Designing a nanobody against the ribonuclease VapC

A phenylalanine sits on a strand near the end of our target, the ribonuclease VapC from Balneolaceae, with an isoleucine beside it and acidic residues on either side. The starting nanobody lays its CDR3 loop along this strand, while CDR1 and CDR2 meet the surface nearby. All the structures and binding outcomes here are computed, and none comes from a measurement.

Target: MKLLLDTNIVIYFLNGDKRLLSLLDGMEVHLSFITELELLSYPDISDQERVGIEAFLKDSMIHNISREIKEKTIELRKAHKLKLPDCIIAATAILENISLFSADKAFNRVEELSFIDFEV

Starting nanobody: EVQLQASGGGLVQAGGSLRLSCAASGRTVSNNAMAWFRQAPGKEREFVTAILPIADKTSYTDSVKGRFTISRDNAKNTVYLEMNSLKPEDTAVYYCATALKTSLGRQASEGDYNYWGQGTQVTVSS

Structure prediction before any mutation:
């Protein structure tokens, strides 16, 4: 089964959240390129943290920008009060027909998005 | 827009079996919580079972545990309810329902579901 994760879910997983270890076992993980950028550009990453992030990214399906994602992102940004990175992530999930897994309840506003709410 | 079509109901003798189908359009069953509810004559609609989009987690009301099985076929975009060892108490109109928003807790209230199919009648005779 396929899931698209936002950046915070990836961080919780890499920090060893036991619920996420169980829930994500056997899943095909999908990410936006935005998540890749956010993880690798986080300030003060240690070398060990970077190795862990890179290993996770290598095992994931990463979706790059496309014309279709840009057009959908613009539509979502106009329709909702979401930050631009969140619009890109939601647009990717909608276009790829994949459920977004996130703790950010702001995604509930996006009517066409299949969204799985992870309670922190 | 999501549309759900429930089918497969009918008349069956006690102890018998039926399989209900819920065909979805507009959304995929793999991405969404799917549920069956039922309404017996003169009673409120009650939760029967649900399947969640993550890990295929299932839940059942106590009266159907071990007799009913919910499943989905992603290729056909269809959810099934296999009903075995049917009892007269199972007589009801069965409704399928879906939600685009999923909570990982128990999702068993009518209000948890935004889209509803028309029902299919199941009648279990003595």
């Amino acid at each position: 089964m396929k899931l698209l994760l936002d950046t915070n879910i990836v961080i919780y997983f890499l920090n060893g959240d036991k619920r996420l270890l169980s829930l994500l076992d056997g899943m095909e993980v999908h990410l936006s390129f935005i998540t890749e950028l956010e993880l690798l550009s986080y300030p003060d990453i240690s070398d060990q943290e970077r190795v862990g992030i890179e290993a996770f990214l290598k095992d994931s399906m990463i979706h790059n920008i496309s014309r279709e994602i840009k057009e959908k992102t613009i539509e979502l940004r106009k329709a909702h009060k979401l930050k631009l990175p969140d619009c890109i992530i939601a647009a990717t999930a909608i276009l790829e027909n994949i459920s977004l897994f996130s703790a950010d309840k702001a995604f509930n506003r996006v009517e066409e998005l299949s969204f799985i709410d992870f309670e922190v | 827009e999501v549309q759900l079509q429930a089918s497969g109901g009918g008349l069956v003798q006690a102890g018998g079996s039926l399989r209900l189908s819920c065909a979805a359009s507009g959304r995929t069953v793999s991405n969404n919580a799917m549920a069956w509810f039922r309404q017996a004559p003169g009673k409120e609609r009650e939760f029967v079972t649900a399947i969640l989009p993550i890990a295929d987690k299932t839940s059942y009301t106590d009266s159907v545990k071990g007799r009913f099985t919910i499943s989905r076929d992603n290729a056909k975009n269809t959810v099934y309810l296999e009903m075995n060892s049917l009892k007269p108490e199972d007589t009801a109109v069965y409704y399928c329902a879906t939600a685009l928003k999923t909570s990982l807790g128990r999702q068993a209230s009518e209000g948890d579901y935004n889209y509803w199919g028309q029902g299919t009648q199941v009648t279990v005779s003595s």

Numbering runs sequentially along each chain, not by an antibody scheme. Mutations are always in the binder, and each mutant is built on, and compared with, the best design so far.

1. Assume we introduce S103N in CDR3, where Ser103 only grazes the target's Glu119. Is binding predicted to drop? Result: No, it is predicted to rise, and Asn103 stays. The asparagine makes no lasting contact with the target in this model, so the contacts do not explain the gain.

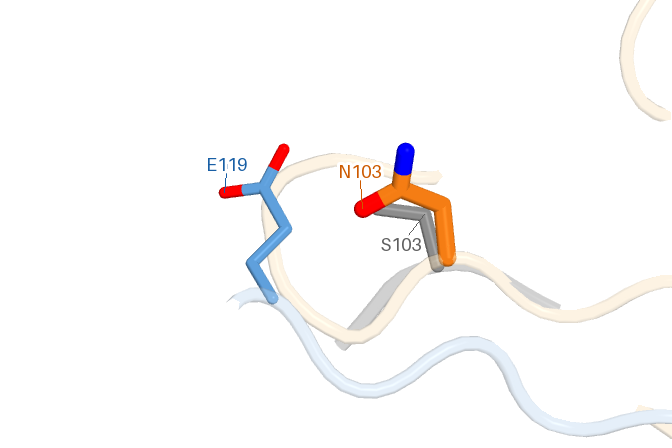
S103N near the target's Glu119, with the old side chain gray, the new one orange and target residues blue. Each close-up shows one of several predicted models, with close polar atoms joined by dashes; the discussion ignores those that don't recur across predictions.

2. Lys101 in CDR3 rests against the target's Asn108 and Phe115 and hydrogen-bonds to the backbone of Val110 and Leu113. If you try K101T, what do you anticipate? Result: A steep predicted decline, so Lys101 remains. The model cannot place the mutant with confidence. Threonine is probably too short to reach those backbone groups, and it lacks lysine's positive charge.

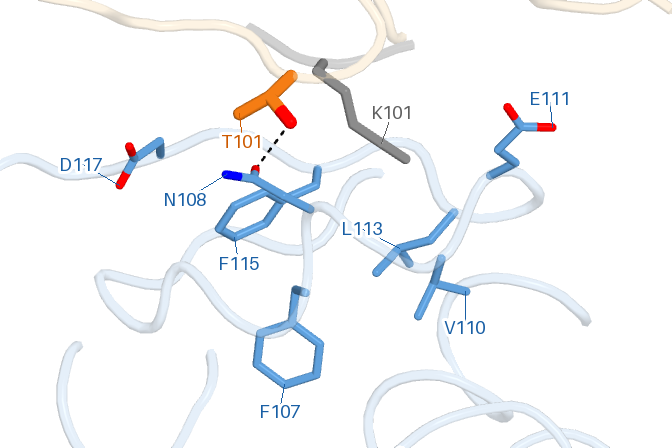
K101T among the target's Asn108, Val110, Leu113 and Phe115.

3. In CDR3, Thr102 forms backbone hydrogen bonds with the target's Phe115 and Asp117 and leans on Ile116, while Gly105 has no steady partner. With T102V and G105D, how would the binder fare? Result: Likely better, and both carry forward. Val102 keeps threonine's contacts, and Asp105 brushes Glu119. The binder's Arg27 now lies against Glu112, and Lys101 adds a hydrogen bond to the Glu111 backbone. Valine may suit the greasy Ile116 better, but the credit cannot be divided.

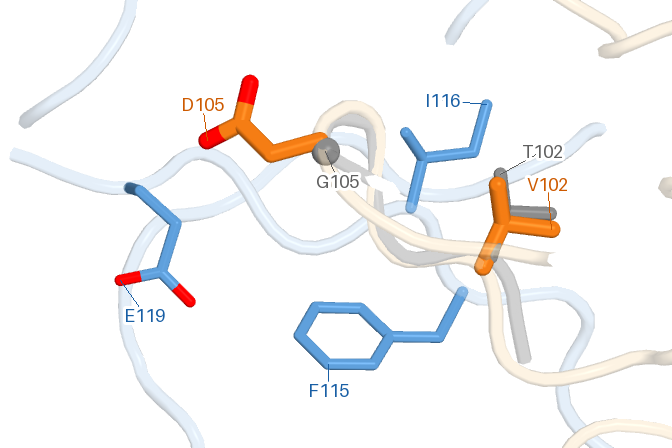
T102V and G105D beside the target's Phe115, Ile116 and Glu119.

4. Ala55 in CDR2 makes no regular target contact, and Val102 pairs with the target strand and touches Ile116. Would you keep or drop a mutant with A55G and V102T? Result: Drop it; predicted binding suffers badly, and no reliable complex emerges. Glycine may loosen CDR2, and threonine brings a hydroxyl back beside Ile116. Earlier designs dock with Thr102, so threonine does not rule out this pose by itself.

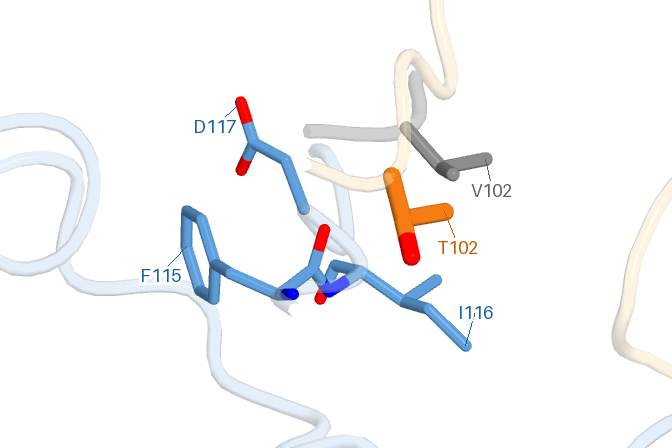
V102T laid onto the earlier design's pose, by the target's Phe115, Ile116 and Asp117.

5. Leu100 in CDR3 sits against the target's Glu112 and pairs backbone to backbone with Phe115. Is the effect of L100R on affinity positive, negative or null? Result: Strongly negative in the prediction, so leucine stays. An arginine near a glutamate looks attractive, yet the mutant's placement is uncertain. Leucine's size and shape may matter more here than a complementary charge.

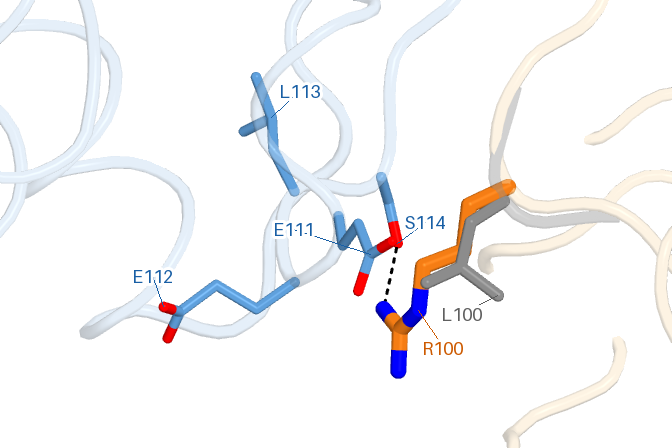
L100R near the target's Glu111, Glu112, Leu113 and Ser114.

6. Assume V102L replaces the valine that lies on the target's Ile116 and bonds through its backbone to Phe115 and Asp117. Is binding predicted to drop? Result: Yes, sharply; the model finds no convincing fit, and Val102 is retained. Valine and threonine are both small and branch at the beta carbon, which favors a strand conformation. Leucine is larger and branches farther out, so it may disturb the pairing.

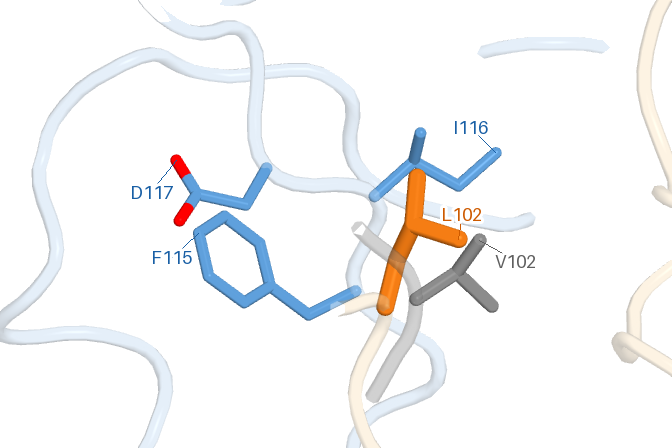
V102L laid onto the earlier design's pose, by the target's Phe115, Ile116 and Asp117.

7. Asn32 in CDR1 hydrogen-bonds to the target's Ser114, and Ile54 in CDR2 nestles against Leu23 and Ile116. What would you expect from N32R with I54L? Result: A large predicted decline, with no dependable pose, and neither is kept. Arginine could crowd the space by Ser114, or leucine could be the wrong shape for the hydrophobic patch. This mutant cannot separate the two.

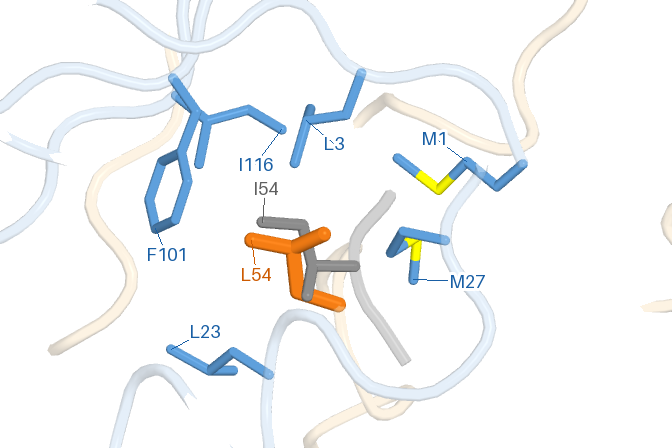
I54L among the target's Leu3, Leu23, Met27, Phe101 and Ile116.

8. Arg27 in CDR1 lies along the target's Glu112 and hydrogen-bonds to its backbone and to Ser114. Leu100 also touches Glu112, next to its backbone bond with Phe115. Were the binder to carry R27K and L100V, how would it compare? Result: Likely far worse, so both are discarded. The complex is too uncertain to read contacts from. Each swap keeps the general chemistry but shortens the side chain, and either might weaken the fit around Glu112.

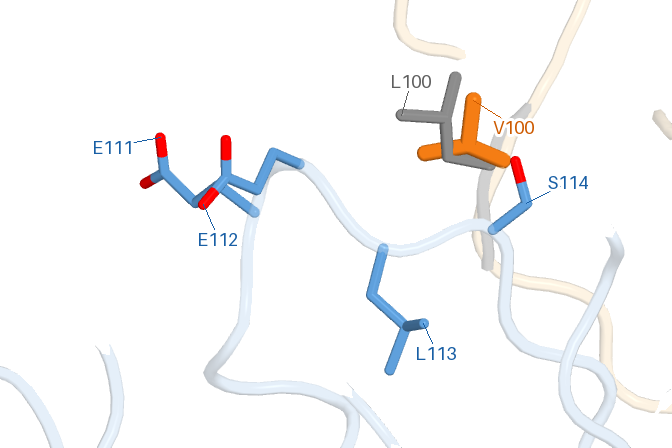
L100V near the target's Glu111, Glu112, Leu113 and Ser114.

9. Lys101 touches the target's Asn108 and Phe115 and bonds to the backbone of Val110, Glu111 and Leu113, while Val102 pairs with the strand at Ile116. Keep or drop K101R with V102I? Result: Drop it; computed binding falls a long way, and the model settles on no trustworthy arrangement. Arginine's broad tip may not fit where lysine's compact amine does, or isoleucine may be too bulky. Either could be responsible.

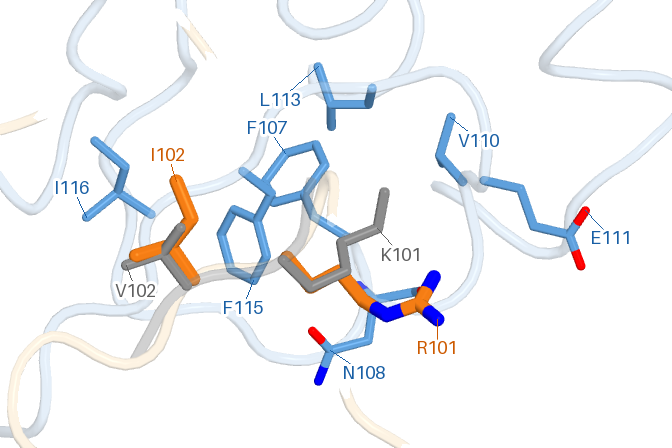
K101R and V102I with the target's Asn108, Val110, Glu111, Leu113, Phe115 and Ile116.

10. Ala55 in CDR2 has no steady contact with the target. Is the effect of A55K positive, negative or null? Result: Positive, by prediction, and this becomes the best design so far. Lys55 lies across the target's Leu23 and Met27 and hydrogen-bonds to the Asp25 backbone. Its greasy stem and polar tip seem well matched to this spot, apparently outweighing the loss of Arg27's packing against Glu112 and Asn32's bond to Ser114.

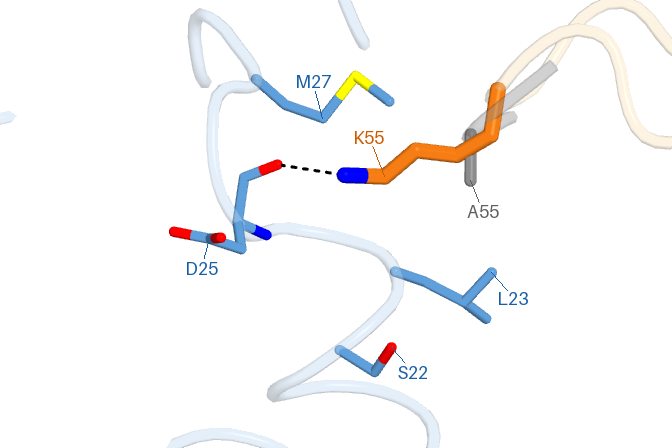
A55K beside the target's Ser22, Leu23, Asp25 and Met27.

11. Ser30 in CDR1 has no regular partner, and Leu100 now touches the target's Glu112 and Leu113 while still pairing with Phe115. Assume S30R and L100R go in together. Is binding predicted to drop? Result: Yes, heavily, with no credible docking, and the pair is set aside. L100R has already done similar damage alone, making it the likelier cause. We learn little about Arg30.

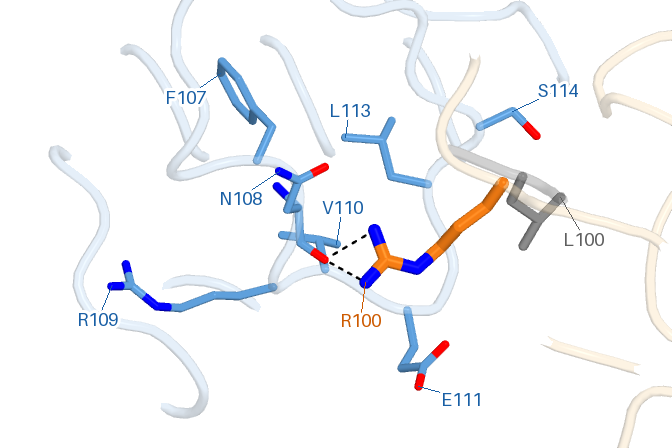
L100R in the S30R double mutant, near the target's Asn108, Glu111, Leu113 and Ser114.

12. By now Asn103 in CDR3 hydrogen-bonds to the target's Glu119. If you try N103P, what do you anticipate? Result: A major predicted decline, so Asn103 stays. The binding mode becomes uncertain. Proline cannot donate a hydrogen bond, and its ring restricts the backbone just after Val102, which may bend CDR3 away from the target strand.

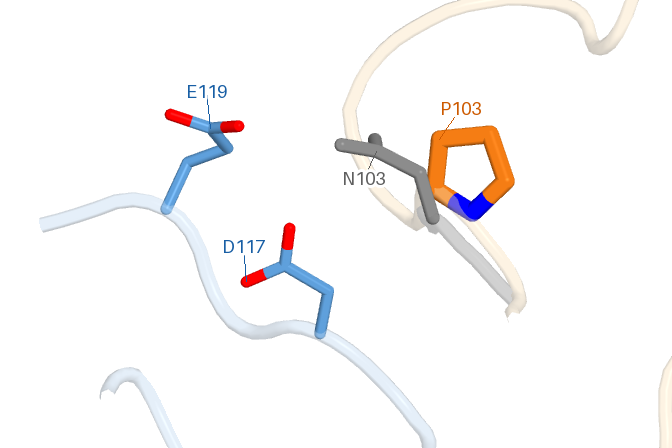
N103P near the target's Asp117 and Glu119.

13. Leu100 still contacts the target's Glu112, Leu113 and Phe115. How would L100R fare alone, in a binder that has Lys55? Result: Likely much worse than the best design so far, and leucine is kept. Again the model cannot seat the mutant confidently. The added CDR2 contacts do not rescue arginine, which suggests a problem local to position 100.

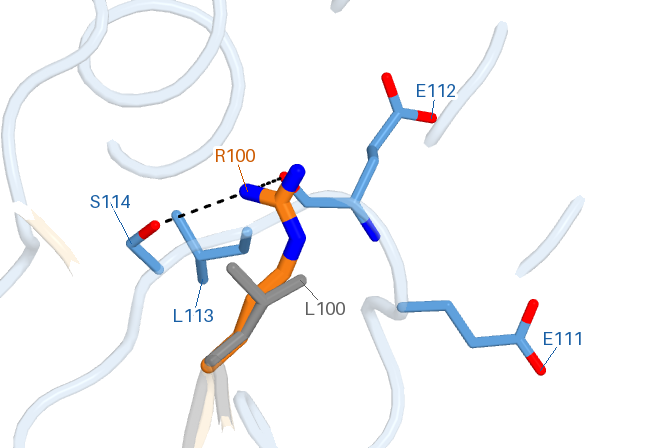
L100R beside the target's Glu111, Glu112, Leu113 and Ser114.

14. Pro53 in CDR2 rests on the target's Ile116, and Leu100 lies against Glu112 and Leu113. Would you keep or drop P53R with L100F? Result: Drop it; predicted binding is far poorer, with no well-defined complex. Losing proline may relax CDR2 and put a charge beside Ile116, while phenylalanine may be too large for leucine's place. Neither is tested alone.

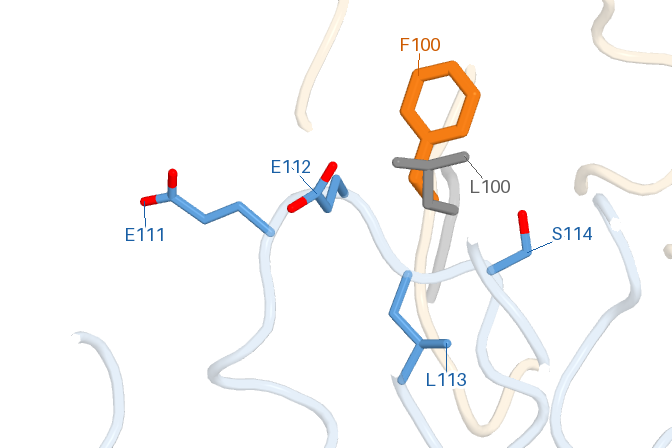
L100F laid onto the earlier design's pose, by the target's Glu111, Glu112, Leu113 and Ser114.

15. Val102 keeps its place along the target strand, and Asp105 now forms a salt bridge with the target's Arg19. Is the effect of V102T with D105N positive, negative or null? Result: Markedly negative in the model, so neither is adopted. Thr102 retains valine's contacts, while Asn105 hydrogen-bonds to Glu119 instead of pairing with Arg19. The binder's Asn32 regains Ser114, but Lys101 loses the Glu111 backbone. The missing salt bridge is a plausible cause, though threonine's polarity may contribute.

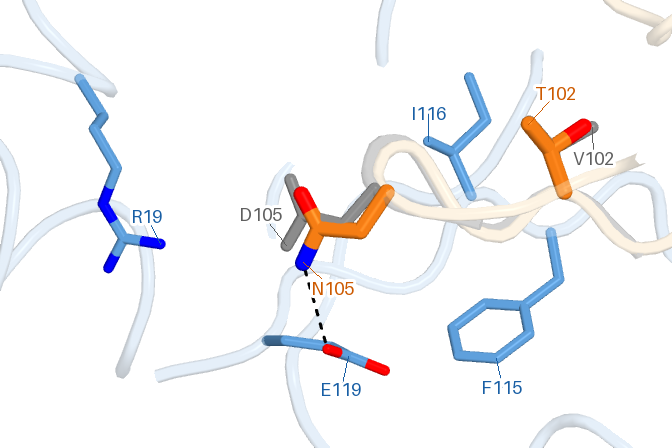
V102T and D105N with the target's Arg19, Phe115, Ile116 and Glu119.

16. Neither Ser30 in CDR1 nor Lys57 in CDR2 has a steady target contact. Assume we introduce S30R and K57I. Is binding predicted to drop? Result: No, it is predicted to rise, and both are kept. Arg30 hydrogen-bonds to the backbone of the target's Asn97, and Ile57 skims Leu23. The binder's Arg27 loses its bond to the Glu112 backbone, and Leu104 leaves Leu23. Arginine's reach may help, though either mutation could account for the gain.

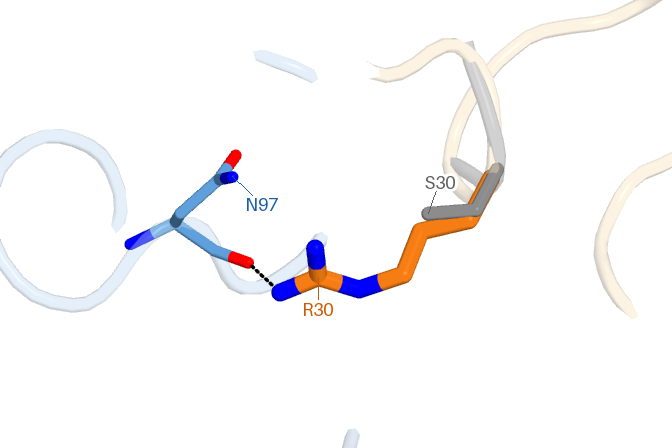
S30R beside the target's Asn97.

That last mutant is the best overall, carrying S30R, A55K, K57I, T102V, S103N and G105D. It is predicted to bind far better than the starting nanobody, and its interface is modelled with confidence.

Final nanobody: EVQLQASGGGLVQAGGSLRLSCAASGRTVRNNAMAWFRQAPGKEREFVTAILPIKDITSYTDSVKGRFTISRDNAKNTVYLEMNSLKPEDTAVYYCATALKVNLDRQASEGDYNYWGQGTQVTVSS

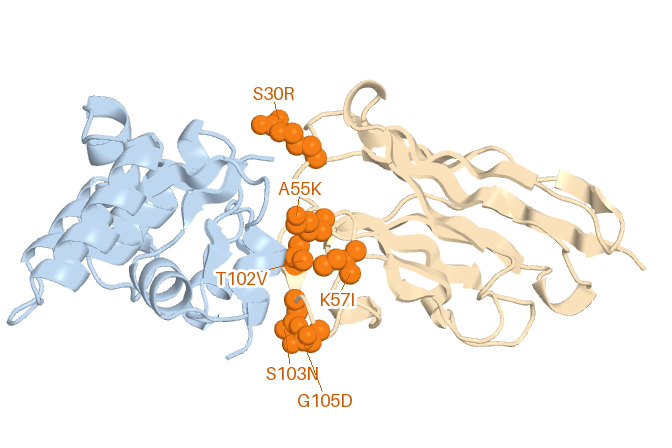
The final complex, with the target pale blue, the binder pale orange and side chains that differ from the start as orange spheres.

What does this target want? Above all, the predictions favor a CDR3 that pairs backbone to backbone with its Phe115 and Asp117. On the binder, that goes with leucine at 100, a lysine at 101 reaching the backbone of the target's Val110, Glu111 and Leu113, and a small beta-branched residue at 102, preferably valine. Beyond these, the favored design has a hydrogen-bond donor at 103 for the target's Glu119, a hydrophobic Leu104 against Phe101, Ile116 and Phe118, and a negative charge at 105 for Arg19.

In CDR2, the predictions favor keeping Pro53 and Ile54 on the target's hydrophobic surface, with lysine at 55 spanning Leu23 and Met27 to reach Asp25. In CDR1, the polar Arg30 and Asn31 bond to the backbone of the target's Asn97.

The clearest things to avoid are arginine at 100, threonine at 101, leucine at 102 and proline at 103, each predicted to be very costly on its own. The gains come mostly where the old side chain had little or no contact, while along the paired strand even a conservative swap can upset the modelled fit.